Q: What is the target, and how does the starting design sit on it?

A: The target is a polymerase beta nucleotidyltransferase domain-containing protein from the Asgard group, possibly just one domain of it.

Target sequence: MERKLLERLKKDFSKLAKDPEVLAILLYGSHARGEASSRSDIDICIVAPKTKDQVELLRKAWREVGGKYDLWLFEELPLYIQAEIIDTHKVVYCKDLPELFEYFYPYRKRIAEFRYRQKMALGDGLDS

Starting antibody Fv: VH: QVQLVQSGAEVKKPGASVKLSCKASGFTSLRDIISWVRQAPGQGLEWMGEIIFLLEIPNYAQKFQGRVTITADTSTSTAYMELSSLRSEDTAVYYCARSRKFHDRVFGRTIGIGLYSWGQGTLVTVSS VL: DIQMTQSPSSLSASVGDKVTITCHASQGVGYQLAWYQQKPGKAPKPLIYAVSILQSGVPSRFSGGGSGADYTLTISSLQPEDFATYYCQQDQYYPYTFGQGTKVEIK

The structures and outcomes here all come from computation, and none from experiment. The starting design has no reliably placed position on the target. Numbering runs sequentially along each chain, and binder residues are marked VH or VL.

Q: What happens with VH R31M/F102I/R105K plus VL Y93F?

A: None of the original residues has a contact to rely on. The variant is predicted to weaken binding, so the start remains the running best. Its placement is also uncertain, leaving no contacts to explain the result.

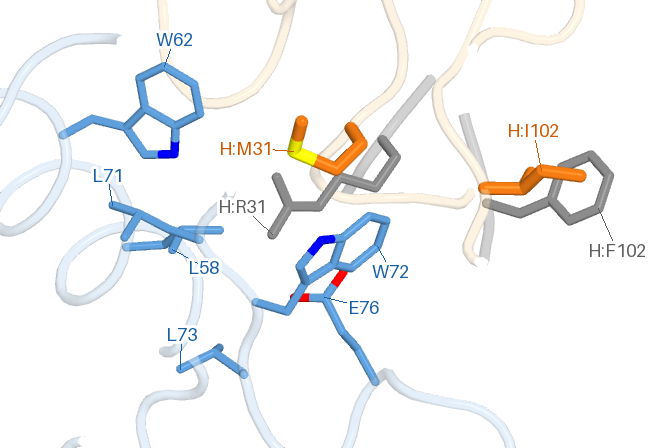
VH R31M/F102I near target L71, W72 and E76, with old side chains gray, new ones orange and target residues blue. The close-ups each come from a single predicted structure, whose polar contacts are dashed; the text counts only contacts that most of the models share.

Q: And VH R31H/I52F/G108R plus VL D91S?

A: Again, the old residues have no established partners. These edits are predicted to strengthen binding, and the variant becomes the running best. The Fv now settles into a defined position. VH H31 lies against target W72 and hydrogen-bonds to target E76 and the L71 backbone. VH F52 packs against target W62. VH R108 forms a salt bridge with target E84, though it also presses against the positively charged R33. VL S91 makes no lasting contact. The new aromatic packing and polar pairing plausibly anchor the Fv, but no single edit can be credited.

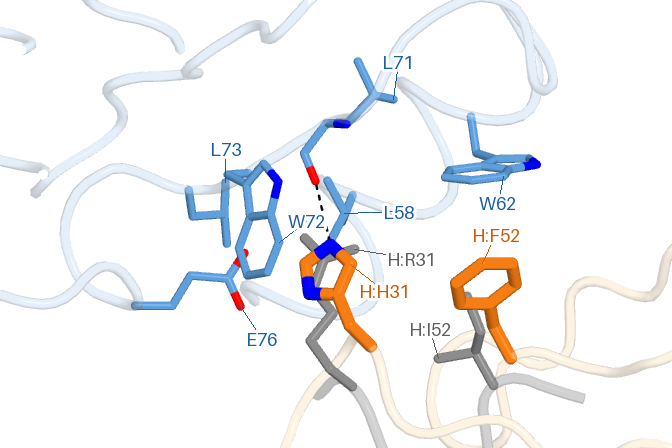
VH R31H/I52F with target W62, L71, W72 and E76.

Q: What about VH F102N with VL G30N?

A: VH F102, in CDR-H3, only grazes target W72, and VL G30, in CDR-L1, has no stable contact. Stronger binding is predicted, and both edits are kept. VH N102 still grazes that tryptophan, while VL N30 hydrogen-bonds to the backbone of target R39. The bond may help, as may removing a little-used hydrophobic ring.

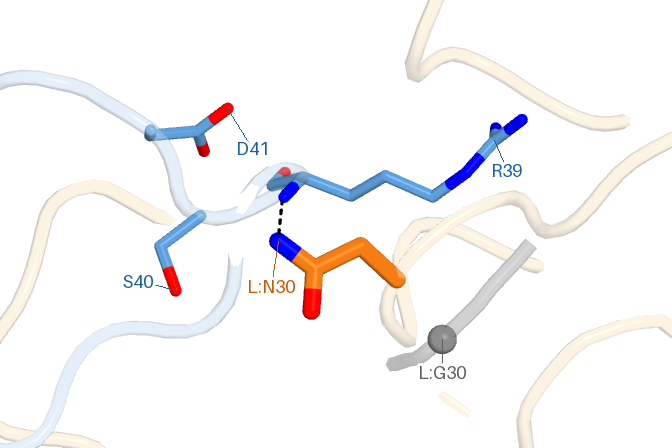
VL G30N beside target R39, S40 and D41.

Q: How does VH L30I/K101T fare?

A: VH L30, in CDR-H1, rests on target V55 and L58, and VH K101, in CDR-H3, forms a salt bridge with target D70. The pair is predicted to weaken binding greatly and is discarded. The Fv loses its defined position. Isoleucine's branching near the backbone may fit poorly, or short, neutral threonine may give up lysine's useful reach and charge.

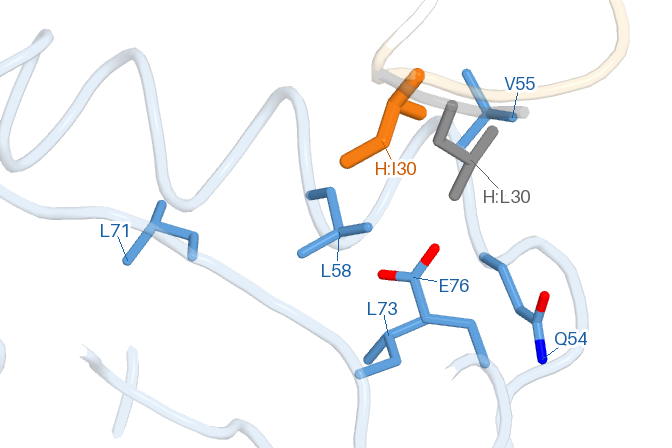
VH L30I near target V55, L58 and L73.

Q: What does VL G28Q/N30E do?

A: VL G28 brushes target R39, whose backbone bonds to VL N30. Predicted binding is about the same, and the running best stands. VL Q28 likewise only brushes the arginine, while VL E30 packs against it and hydrogen-bonds to target S37. One polar contact seems to stand in for another.

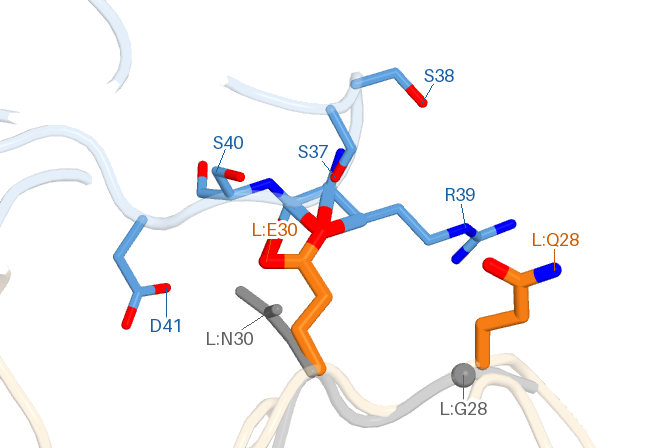
VL G28Q/N30E by the target stretch from S37 to D41.

Q: And VH R109Y?

A: This CDR-H3 arginine makes only glancing contact with target D43. The edit is predicted to strengthen binding greatly and joins the running best. The tyrosine hardly touches that aspartate either, so direct contact does not explain the gain. Elsewhere, VH K101 now packs against target W72, the VH F107 backbone bonds to target R33, and VH R108 lies on target Y80 and no longer crowds R33. VH L54 loses a backbone bond to target R59, and VH H103 leaves target L77. Tyrosine may favor a better-fitting loop shape.

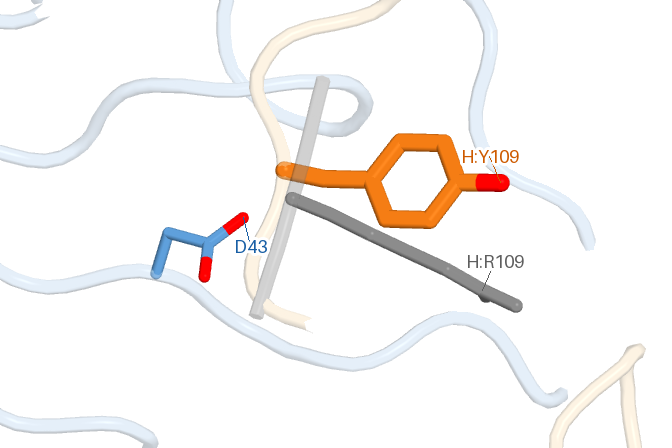
VH R109Y beside target D43.

Q: What comes of VH L54Y/L55D, in CDR-H2?

A: VH L54 skims target V55 and R59. VH L55 nestles against target V55 and L58, with its backbone bonded to R59. The prediction is for much weaker binding, so neither edit stays. The Fv can no longer be placed reliably. Charged aspartate is probably a poor match for this hydrophobic helix face, though the bulky tyrosine could share the blame.

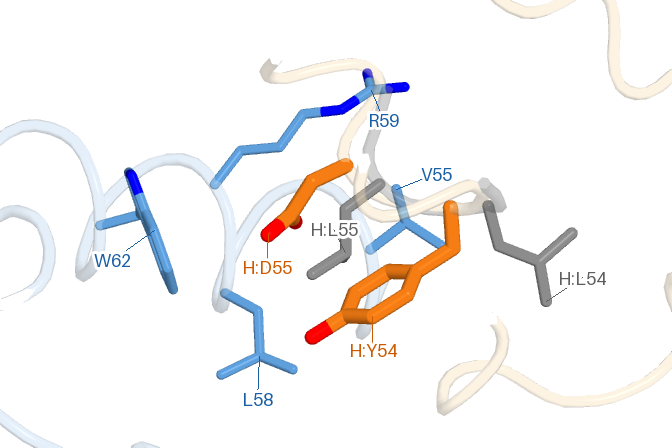
VH L54Y/L55D laid onto the earlier design's pose, with target V55, L58 and R59.

Q: What about VH K101F?

A: The lysine lies against target W72. Replacing it is predicted to weaken binding, and it stays. Phenylalanine packs against the same tryptophan, and VH L30 gains contact with target E76, so lost packing is no explanation. Lysine's charge may suit the acidic surroundings, which include target D70.

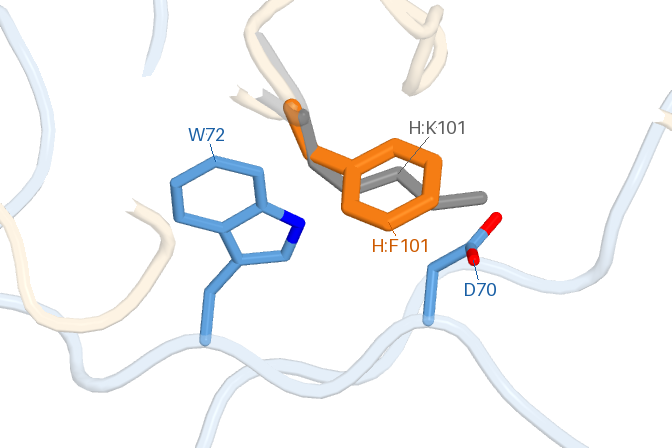
VH K101F with target D70 and W72.

Q: And VH R108G?

A: The arginine stretches across target Y80, I81 and E84. This reversion is predicted to weaken binding and is dropped. Glycine just grazes target Y28 and I81. The VH H103 backbone gains a bond to target Y80, but that apparently cannot replace a long side chain covering the helix.

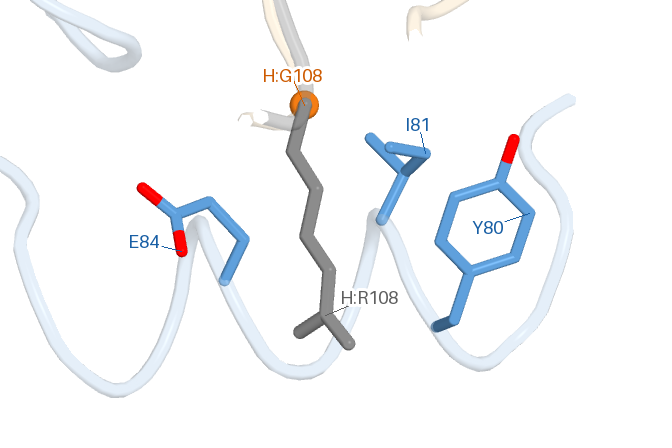
VH R108G with target Y80, I81 and E84.

Q: How does VH N59G do?

A: This CDR-H2 asparagine has only a light touch on target W62. Binding is predicted to be essentially unchanged, and the edit is not carried forward. Glycine makes no lasting contact, while VH L30 picks up target E76. The asparagine seems to contribute little.

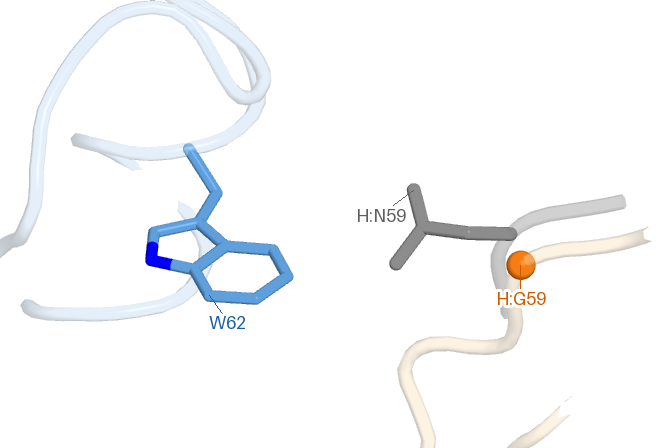
VH N59G near target W62.

Q: What happens with VH L30F/F52I/N59G plus VL Q32Y?

A: VH L30 rests on target L58, VH F52 packs against target W62, and VH N59 grazes it. VL Q32 has no regular partner. Together, the edits are predicted to weaken binding, and the running best holds. VH F30 spreads over target Q54, V55, L58 and L73, and VL Y32 packs against and bonds to target D41. However, VH I52 only skims target W62, and VH G59 has no stable contact. VH I57 also leaves target R59, and VH T110 loses its backbone bond to target D43. These losses may outweigh the added packing.

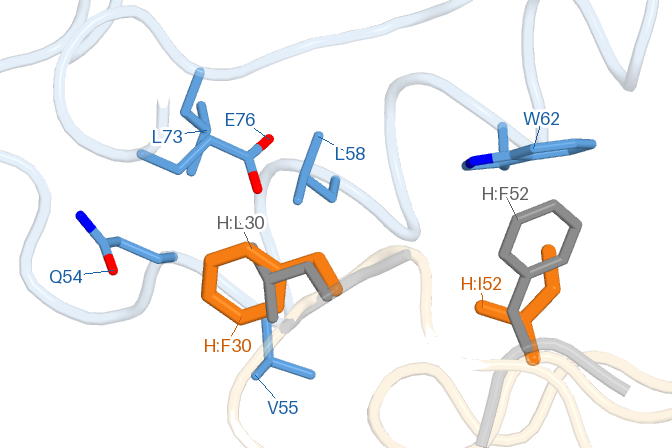
VH L30F/F52I with target V55, L58, W62 and L73.

Q: What about VH E56R?

A: This CDR-H2 glutamate forms a salt bridge with target R59. Reversing its charge is predicted to strengthen binding, making this variant the running best. The arginine pairs with the target's own E56 and bonds through its backbone to target R59. These interactions seem to outweigh having two positive charges close together.

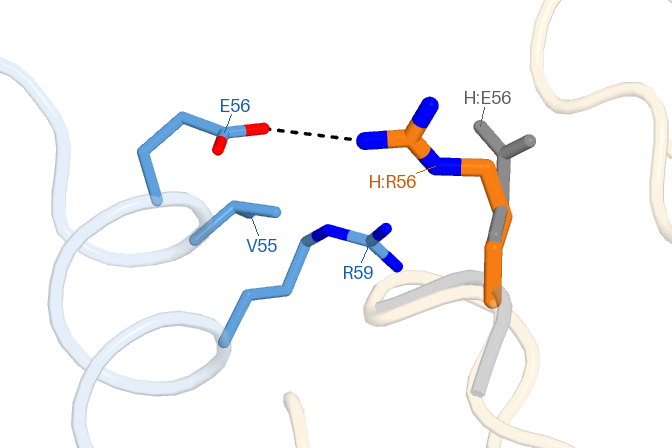
VH E56R with target V55, E56 and R59.

Q: And VH L30Y/N59T/D104H/T110P?

A: VH L30 packs against target L58 and E76, VH N59 brushes target W62, and VH D104 brushes target Y80. VH T110 hydrogen-bonds to target D43 and W72 and rests on D70. The set is predicted to weaken binding sharply and is left behind.

VH Y30 bonds to target Q54 and packs broadly, while VH T59 and H104 contribute little contact. VH P110 touches target D43 and W72 without hydrogen bonds. VH K101 gains a salt bridge to target D41 and VH H103 a backbone bond to Y80, but VH F107 loses its bond to target R33, and VH R108 leaves target Y80 and I81. Proline lacks threonine's hydroxyl and backbone NH and may distort CDR-H3, though its effect is not isolated.

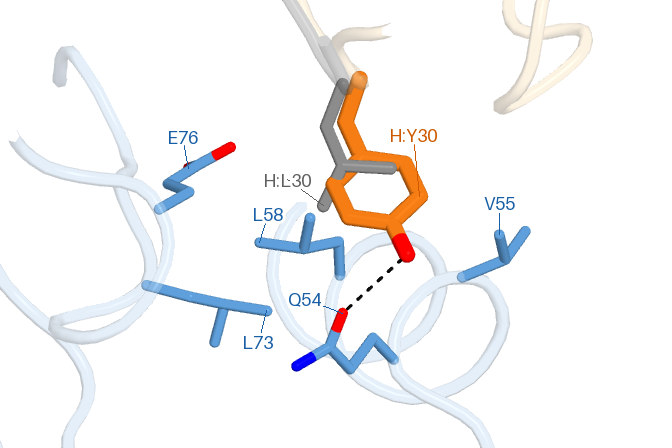
VH L30Y with target Q54, V55, L58 and L73.

Q: What does VH L55K do?

A: The leucine sits on target V55 and L58, its backbone bonded to target R59. Much weaker binding is predicted, so leucine is retained. The Fv shifts, and the lysine lies against target W62 instead. VH H103 gains a backbone bond to target Y80, but VH R56 loses its salt bridge, VH F107 its bond to target R33, and VH R108 its packing on Y80. As the aspartate variant also suggests, this patch probably needs a nonpolar partner.

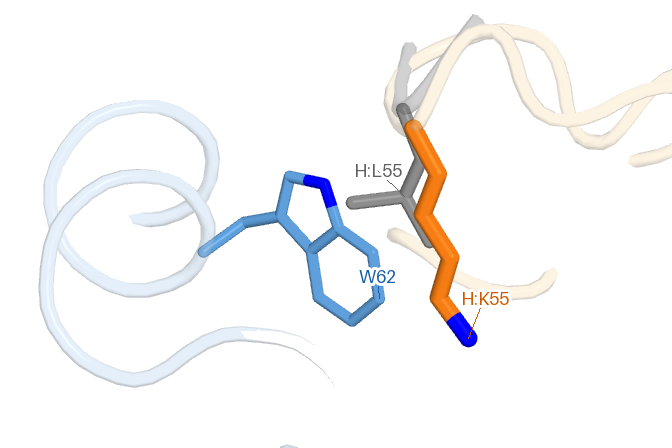
VH L55K near target W62, with the old binder laid onto the new pose.

Q: Which design is best overall?

A: The one carrying VH R31H/I52F/E56R/F102N/G108R/R109Y and VL G30N/D91S. It is predicted to bind far more strongly than the start, with a confidently modelled interface.

Its sequence: VH: QVQLVQSGAEVKKPGASVKLSCKASGFTSLHDIISWVRQAPGQGLEWMGEIFFLLRIPNYAQKFQGRVTITADTSTSTAYMELSSLRSEDTAVYYCARSRKNHDRVFRYTIGIGLYSWGQGTLVTVSS VL: DIQMTQSPSSLSASVGDKVTITCHASQGVNYQLAWYQQKPGKAPKPLIYAVSILQSGVPSRFSGGGSGADYTLTISSLQPEDFATYYCQQSQYYPYTFGQGTKVEIK

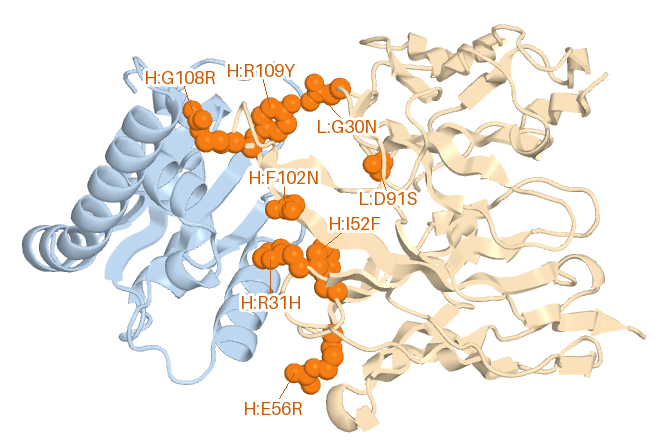
The whole final complex, with the target pale blue, the binder pale orange and side chains that differ from the start as orange spheres.

Q: What does this target want from a binder?

A: The predictions favor hydrophobic side chains on the target's V55, L58 and W62 helix, supplied by VH L30, L55 and I57, with VH R56 reaching target E56. Around target W72, they favor side chains that combine packing with polarity: VH H31, K101, H103 and T110. On the target's Y80, I81 and E84 helix, they favor the long VH R108, which both packs and forms a salt bridge, with VH R105 also on Y80. Tyrosine is preferred to arginine at VH 109, probably for indirect reasons. VL Q92 and Y93 add hydrogen bonds to target R39.

The predictions argue against charge at VH 55, phenylalanine at VH 101 and glycine at VH 108. Replacing VH L30 or putting proline at VH 110 also looks risky, though those edits appear only in combinations.